The surface this nanobody covered on the HPI-like protease inhibitor of pomegranate (Punica granatum) comprised one face of a helix, the neighbouring strand residues and the loops around them. All structures and outcomes described here were computed, and none was tested in the laboratory.

Target sequence: MASIDNPGKSSWPELVGKNGGVAAATIIRENPNVFVEIIPPSVTMITSDYGFNRVRVFVDDCCVVTRVPTIG

Starting nanobody: QWQLVESGGGLVQAGGSLRLSCTASGFISDSTFLGWYRQTAGNEREWVAFIYSETKTSYADSVKGRFTISRDNAKNTVYLQMNSLKPEDTAVYYCAATPLGRGEGMHWGQGTPVTVSS

Predicted structure:
């Protein structure tokens, strides 16, 4: 079994191009201190604030991750 | 407080069908992401399907053409119609919801077990 506990991880460049559902599960497993918001193309405005426990996962219409998921 | 309750799981022969339901205690809107994940013994939770709106859905490659996700906002319910079931579909199925905004992250149900026998 691979280790899944990485509480300091803040960025997931390997998830770009993956499905958003896969990405959400991976992020939660690898950093259990964060929560995930999935941002579809229909959401045209998001705040520019910084969320210390938030990872926004931007997806296209096929639910494919388009930006590096990062804490913020 | 958000709660998600799954139902409809059970034992079915390969090639059969099941319809899973998930009822939310909170309000579901067209902008709430709803989905299904599944987990087999000794493995990590695997994404199955999401529904973003009545017309926007996404499926894992392993279930495309066999599973259909749908929603009924009036009943606060999301469904997973599972057809042409295979033994590989055996898992505990979890409903998930992620409302937009700065609230809580993904909410999970307790799970409903599905066993597909050959």
């Amino acid at each position: 079994m691979a280790s899944i506990d990485n509480p300091g991880k803040s960025s997931w460049p390997e998830l770009v191009g993956k499905n958003g559902g896969v990405a959400a599960a991976t992020i939660i497993r690898e950093n259990p201190n964060v929560f995930v918001e999935i941002i579809p193309p229909s959401v045209t405005m998001i705040t520019s604030d910084y969320g210390f426990n938030r990872v926004r996962v931007f997806v296209d219409d096929c639910c494919v991750v388009t930006r590096v998921p990062t804490i913020g | 407080q958000w709660q998600l309750v799954e139902s409809g799981g059970g034992l079915v022969q390969a090639g059969g069908s099941l319809r899973l339901s998930c009822t939310a205690s909170g309000f579901i809107s067209d902008s709430t992401f709803l989905g299904w994940y599944r987990q087999t013994a000794g493995n990590e939770r695997e994404w199955v399907a999401f529904i973003y709106s009545e017309t926007k859905t996404s499926y894992a490659d392993s279930v495309k053409g066999r599973f259909t996700i749908s929603r009924d906002n009036a009943k606060n319910t999301v469904y997973l119609q599972m057809n042409s079931l295979k033994p590989e579909d055996t898992a505990v199925y979890y409903c998930a919801a992620t409302p937009l905004g700065r609230g809580e992250g993904m909410h999970w149900g307790q799970g409903t077990p599905v066993t597909v026998s050959s």

Residues are numbered sequentially along each chain, not by an antibody scheme. In the starting model, the binder's framework residues Tyr37, Glu44 and Trp47 met the target helix, while its Phe33 in CDR1 and Phe50 in CDR2 rested against target Ile38. CDR2 also reached target Asn19, Asp61 and Cys63, and CDR3 ran past target Glu37, Pro40 and Val43. Each candidate was made from the best design so far, the incumbent, and compared with it. All mutations were in the binder.

The first candidate carried p.Arg102His in CDR3, where the arginine's backbone hydrogen-bonded to target Glu37. Predicted binding was about the same, and the start remained the incumbent. Histidine only grazed Glu37, suggesting that the bond contributed little.

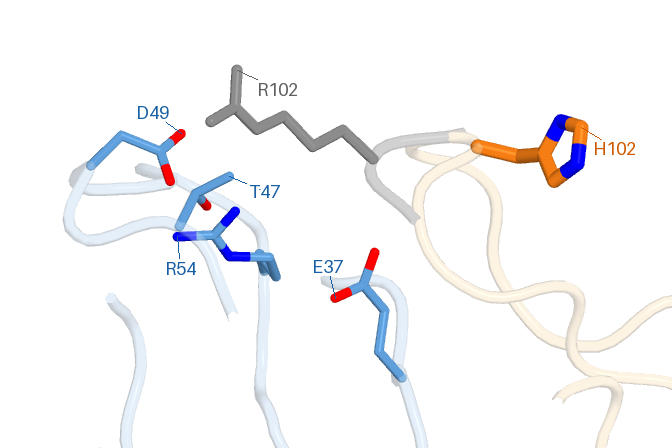
The p.Arg102His site, with the old side chain in gray, the new one in orange, and target Glu37, Thr47, Asp49 and Arg54 in blue. These views use one predicted model apiece and draw its polar contacts as dashes; the description keeps to bonds found in a majority of the models.

Next door, p.Gly101Tyr replaced a glycine whose backbone also bonded to target Glu37. This candidate came out level in the prediction and was not kept. The tyrosine found no lasting partner, although binder Lys56 and Thr98 gained packing against target Asp61 and Ile38, respectively, which may have offset the lost bond.

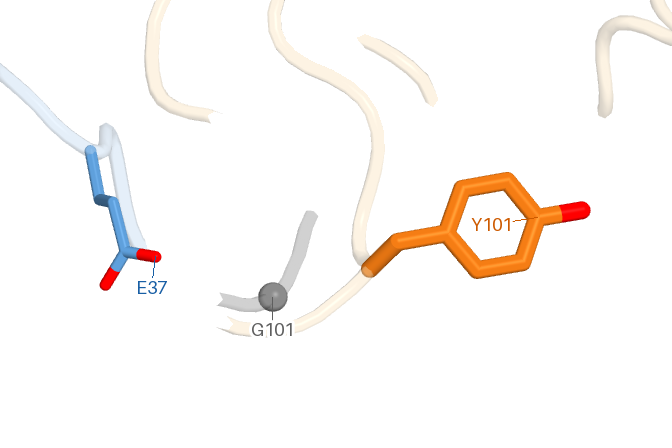
The p.Gly101Tyr site with target Glu37.

The third candidate combined p.Thr98Glu and p.Gly105Leu in CDR3. The threonine had lightly brushed target Glu37 and Ile38, and the glycine target Phe35 and Val36. The pair came out behind in the prediction and was dropped. No reliable binding pose emerged. Repulsion between the new glutamate and Glu37 was plausible, as was crowding by leucine, but the two could not be separated.

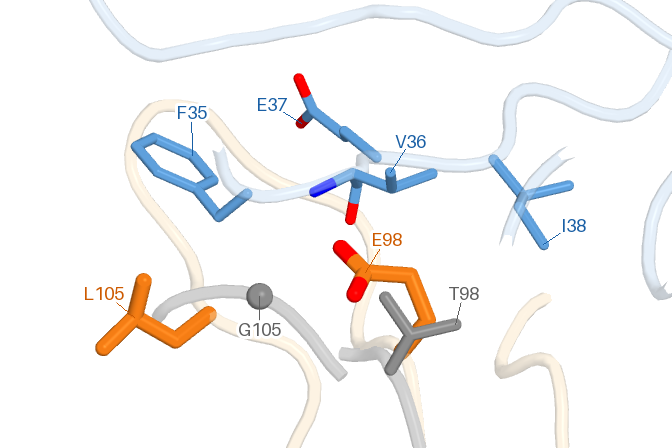
The p.Thr98Glu and p.Gly105Leu sites with target Phe35, Val36, Glu37 and Ile38.

With p.Arg102Lys, the arginine whose backbone bonded to target Glu37 gave way to another positive residue. The prediction was essentially unchanged, so arginine stayed. Lysine, like histidine, made only faint contact with Glu37, again implying that the bond was dispensable.

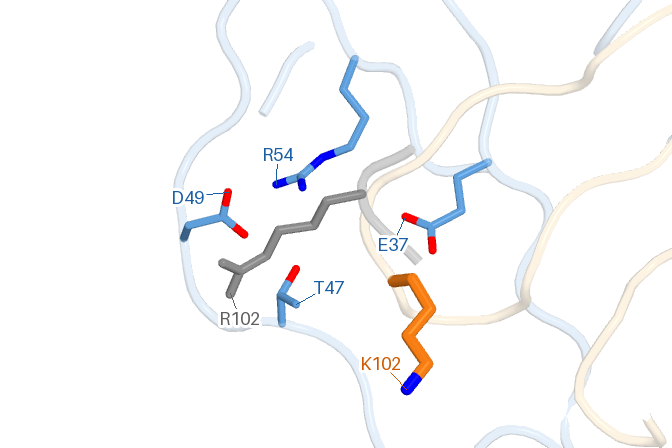
The p.Arg102Lys site with target Glu37, Thr47, Asp49 and Arg54.

The mutation p.Gly105Ile put a branched side chain on the glycine that skimmed target Phe35 and Val36. Predicted binding was weaker, and glycine was retained. The binder could not be placed with confidence. There may have been too little room for a side chain, or the loop may have needed glycine's backbone freedom.

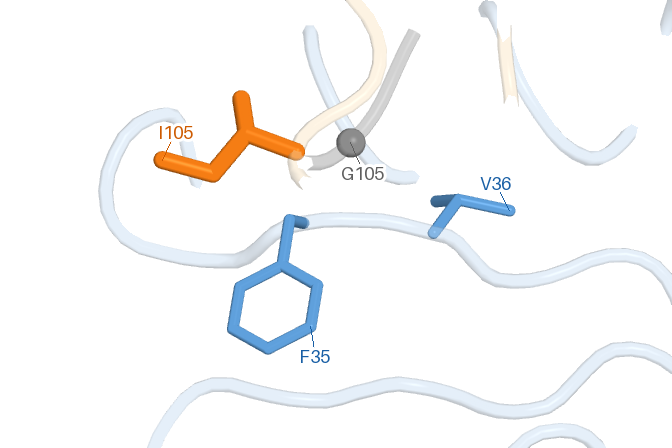
The p.Gly105Ile site with target Phe35 and Val36.

In CDR2, p.Lys56Asn exchanged the lysine that formed a salt bridge with target Asp61. The candidate fell behind the incumbent in the prediction and was set aside. Its pose was uncertain, but a short, neutral amide probably could not replace a long, positive side chain beside that aspartate.

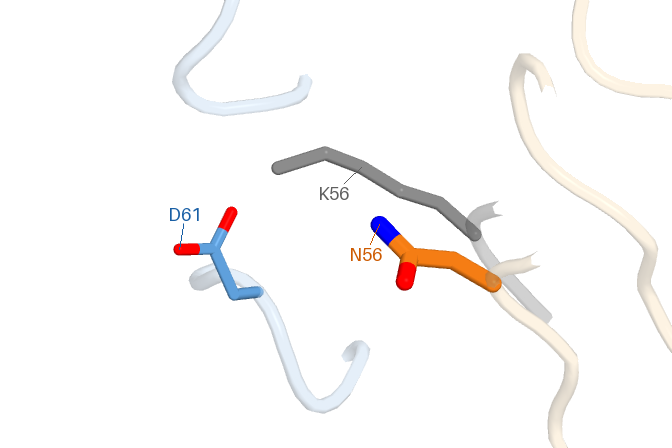
The p.Lys56Asn site with target Asp61.

The seventh candidate paired p.Thr98Asn with p.Gly101Tyr, changing the threonine that brushed target Glu37 and Ile38 and the glycine that bonded to Glu37. It came out ahead in the prediction and became the incumbent, carrying both mutations forward. Asn98 packed against both target residues and hydrogen-bonded to the backbone of Ile38, while Tyr101 scarcely met Glu37. Since the tyrosine alone had made no difference, asparagine was the likelier cause, though the two may have cooperated. Its amide can both donate and accept hydrogen bonds, which suits the exposed backbone of a strand.

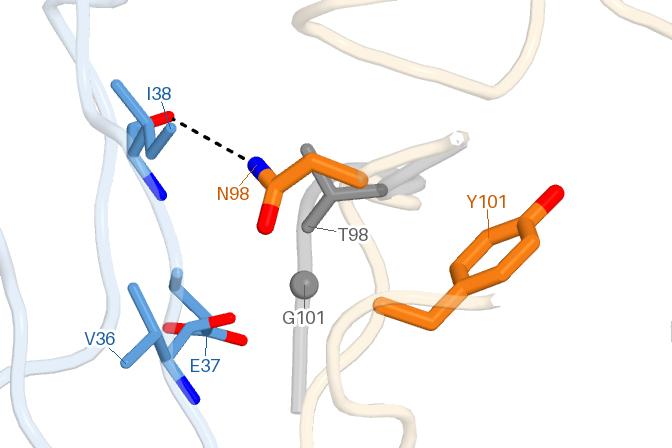
The p.Thr98Asn and p.Gly101Tyr sites with target Val36, Glu37 and Ile38.

Another pair followed, p.Phe33Val and p.Gly105Ile. In the incumbent, the phenylalanine lay against target Ile38, Pro40, Val59 and Cys63, and the glycine still skimmed target Phe35 and Val36. Predicted binding was far weaker, and neither mutation was kept. There was no dependable pose to inspect. Valine probably could not span the hydrophobic patch under the ring, but the isoleucine had already been unfavourable alone, so the cost of losing Phe33 remained unknown.

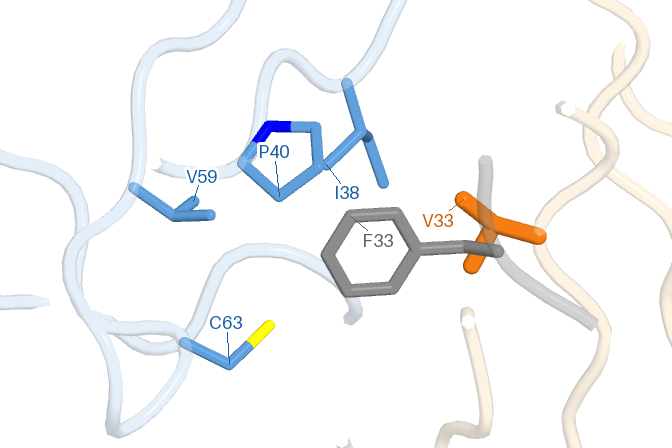
The p.Phe33Val site with target Ile38, Pro40, Val59 and Cys63.

The mutation p.Gly103Gln altered a CDR3 glycine in marginal contact with target Phe35. The prediction showed about no change, and the incumbent stood. Glutamine made similarly marginal contact with target Asp49, consistent with a position at the rim of the interface.

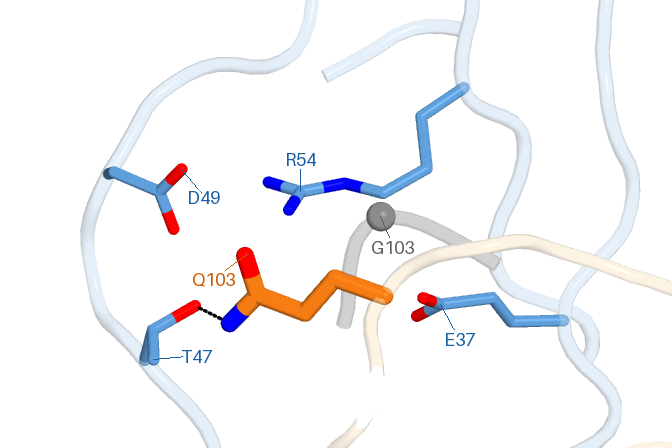
The p.Gly103Gln site, with the old binder laid onto the new pose, beside target Glu37, Thr47, Asp49 and Arg54.

In the tenth candidate, p.Phe50Arg replaced the CDR2 ring that pressed against target Gly21, Ile38 and Cys63. It came out far behind in the prediction and was discarded. No trustworthy complex was obtained. The likely reason was that arginine removed aromatic packing and brought a charge into a largely nonpolar patch.

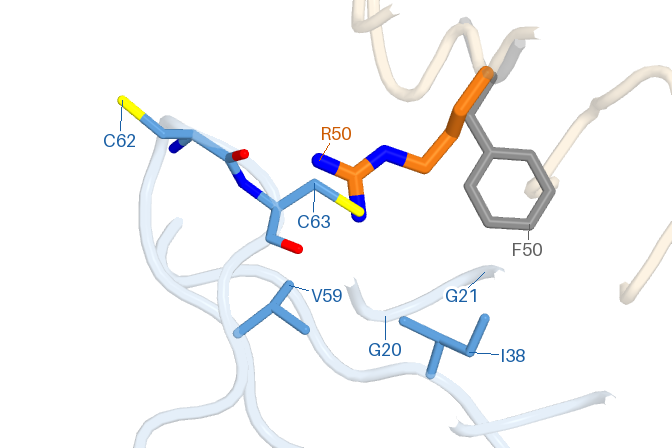
The p.Phe50Arg variant laid onto the earlier design's pose, with target Gly20, Gly21, Ile38, Val59, Cys62 and Cys63.

Then p.Asn98Ile changed the asparagine that lay against target Glu37 and Ile38 and bonded to the latter's backbone. Predicted binding weakened, so asparagine stayed. Isoleucine touched the same two residues but could not make the hydrogen bond. Binder Phe33 also lost contact with target Val59 and Cys63, and binder Phe50 with Cys63. This suggested that the polar bond helped seat the binder in a way that packing alone did not.

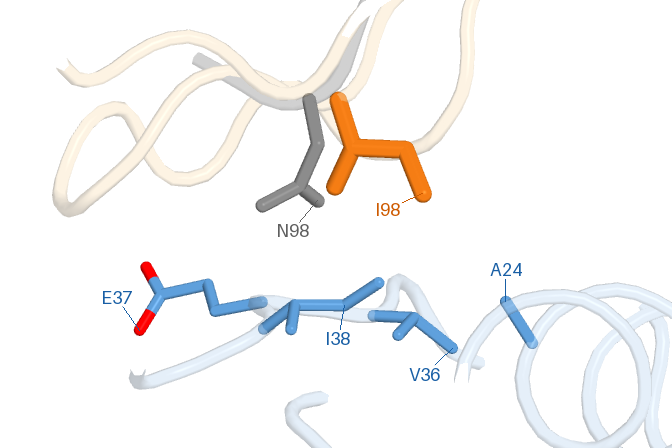
The p.Asn98Ile site with target Ala24, Val36, Glu37 and Ile38.

The twelfth candidate joined p.Tyr101Ser to p.Arg102Lys. The tyrosine had only grazed target Glu37, while the arginine by now formed a salt bridge with target Asp49, close to the like charge of target Arg54. The pair trailed the incumbent in the prediction and was not adopted. Serine still grazed Glu37 and lysine kept the bridge, but binder Leu100 lost its packing against target Val43. A shift in CDR3 may have been responsible, though neither mutation could be singled out.

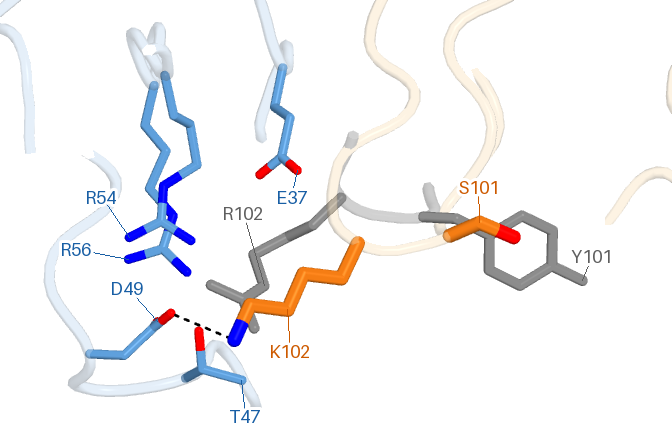
The p.Tyr101Ser and p.Arg102Lys sites with the target's Glu37, Thr47, Asp49, Arg54 and Arg56.

With p.Lys56Glu, an acidic residue took the place of the lysine paired with target Asp61. Predicted binding was weaker, and the incumbent held. The glutamate sat near Asp61, where the two negative charges presumably repelled each other. Binder Tyr52 gained contact with target Pro40, but binder Phe33 drew away from target Val59 and Cys63, and binder Asn98 from target Glu37.

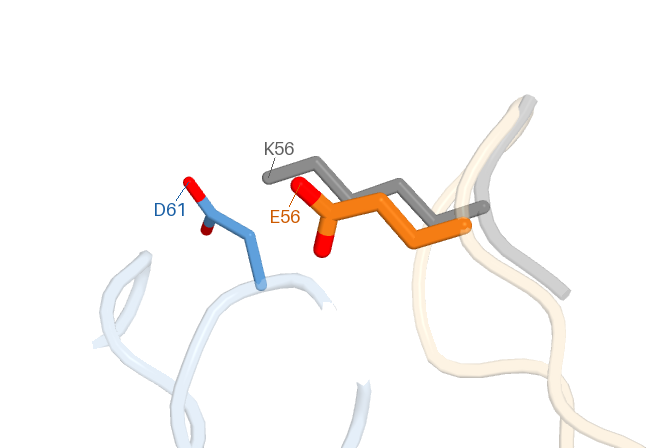
The p.Lys56Glu site with target Asp61.

The mutation p.Gly105Ile was then made alone on the incumbent bearing Asn98 and Tyr101, where the glycine lightly touched target Phe35 and Val36. The candidate came out far behind in the prediction and was rejected. Again no confident placement was found, supporting a need for space or flexibility here. This mutation by itself could have explained the large setback seen when it accompanied p.Phe33Val.

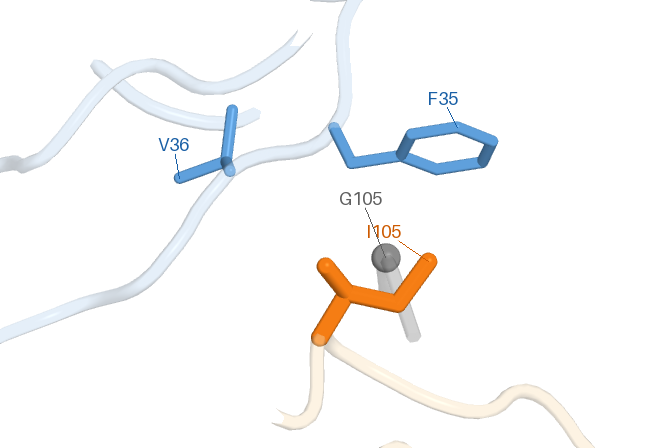
The p.Gly105Ile site beside target Phe35 and Val36.

In the fifteenth candidate, p.Tyr101Asn replaced the ring that grazed target Glu37. Predicted binding stayed about level, and tyrosine remained. Asparagine made the same faint contact, so an aromatic side chain did not appear necessary here.

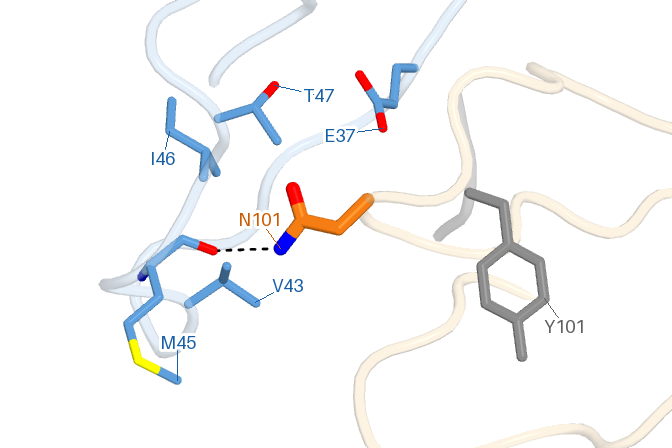
The p.Tyr101Asn site with target Glu37, Val43, Met45, Ile46 and Thr47.

Back in CDR2, p.Lys56Arg changed the lysine that bridged to target Asp61. Predicted binding was stronger, and this candidate became the incumbent. Arginine packed against Asp61, although no salt bridge was modelled, and binder Asn98 lost its packing on target Glu37. The broad guanidinium group may have offered more contact surface while keeping a favourable charge, a reading that also fitted the results with asparagine and glutamate.

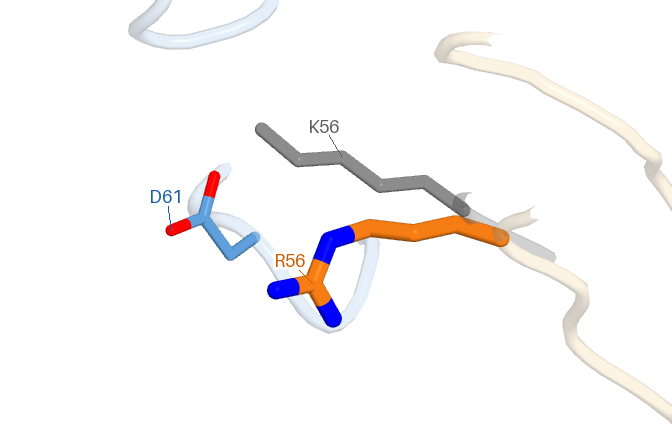
The p.Lys56Arg site with target Asp61.

The mutation p.Leu100Gly removed the CDR3 side chain that rested on target Val43. It came out behind in the prediction, and leucine was kept. Glycine held no consistent contact with the target, while binder Tyr52 gained a hydrogen bond to the backbone of target Cys63. That bond apparently did not make up for lost hydrophobic packing or a looser loop.

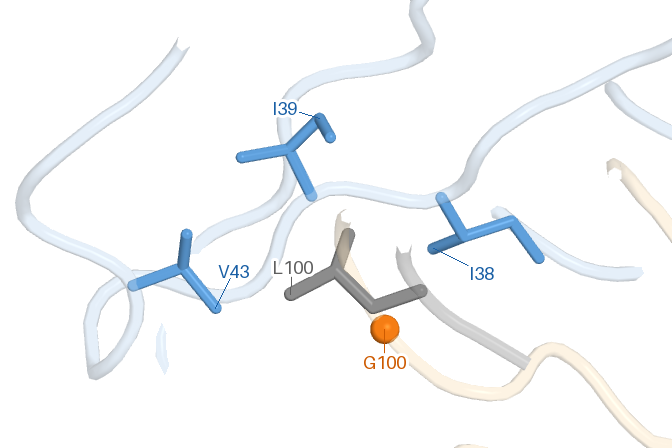
The p.Leu100Gly site with target Ile38, Ile39 and Val43.

With p.Ser58Thr, a methyl group was added to the CDR2 serine that hydrogen-bonded to target Asn19. The candidate came out ahead in the prediction and became the incumbent. Threonine kept the bond and also packed against target Cys63. Binder Tyr52 gained packing on target Asp61 and a bond to the Cys63 backbone, and binder Leu100 reached target Ile39. The methyl probably filled a small gap while the hydroxyl continued its polar role.

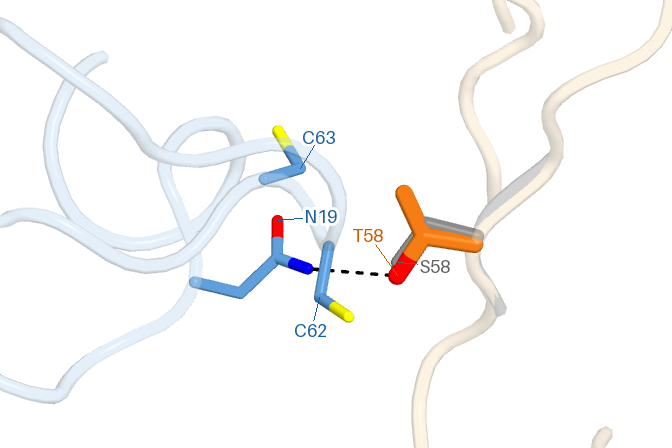
The p.Ser58Thr site with target Asn19, Cys62 and Cys63.

That candidate was the best overall, carrying p.Lys56Arg, p.Ser58Thr, p.Thr98Asn and p.Gly101Tyr. It came out far ahead of the start in the prediction, with a confidently modelled interface.

Final sequence: QWQLVESGGGLVQAGGSLRLSCTASGFISDSTFLGWYRQTAGNEREWVAFIYSETRTTYADSVKGRFTISRDNAKNTVYLQMNSLKPEDTAVYYCAANPLYRGEGMHWGQGTPVTVSS

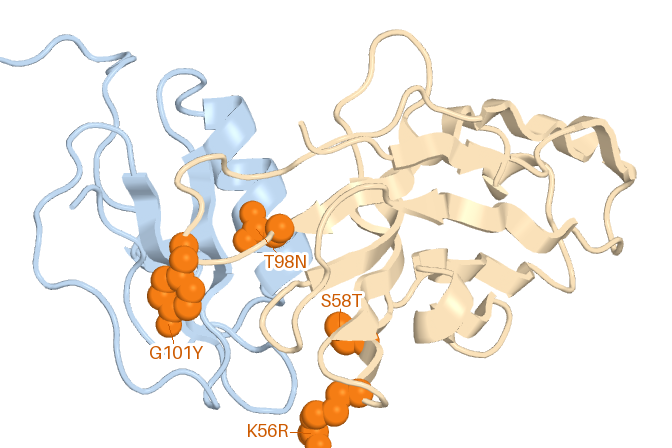
The whole final complex, with the target in pale blue, the binder in pale orange and the side chains that differ from the start as orange spheres.

Taken together, the predictions favoured a binder with a nonpolar centre over target Ile38 and well-placed polar groups around it. Binder Phe33 and Phe50 supplied that centre, although Phe33 was never changed alone, and Leu100 extended the hydrophobic cover to target Ile39 and Val43. Binder Tyr37 and Trp47 lay over the helix around target Gly21, binder Glu44 paired with target Arg29, and binder Tyr52 bonded to the backbone of target Asp61 and Cys63. Those four positions were never varied, so their importance rested on modelled contacts alone.

Among the binder's polar positions, the predictions favoured asparagine at 98, which in the final model bonded to the backbone of target Val36 and Ile38. They also favoured a long, positive side chain at 56, preferably arginine, facing target Asp61, and threonine at 58 between target Asn19 and Cys63. Binder positions 101 to 103 tolerated the single changes tried, although changing 101 and 102 together was unfavourable, and Tyr101 ultimately bonded to the backbone of target Met45. The predictions argued against arginine at binder position 50, an acid or short amide at 56, isoleucine at 98, loss of the side chain at 100, and bulk at 105, where glycine was preferred despite hardly touching the target.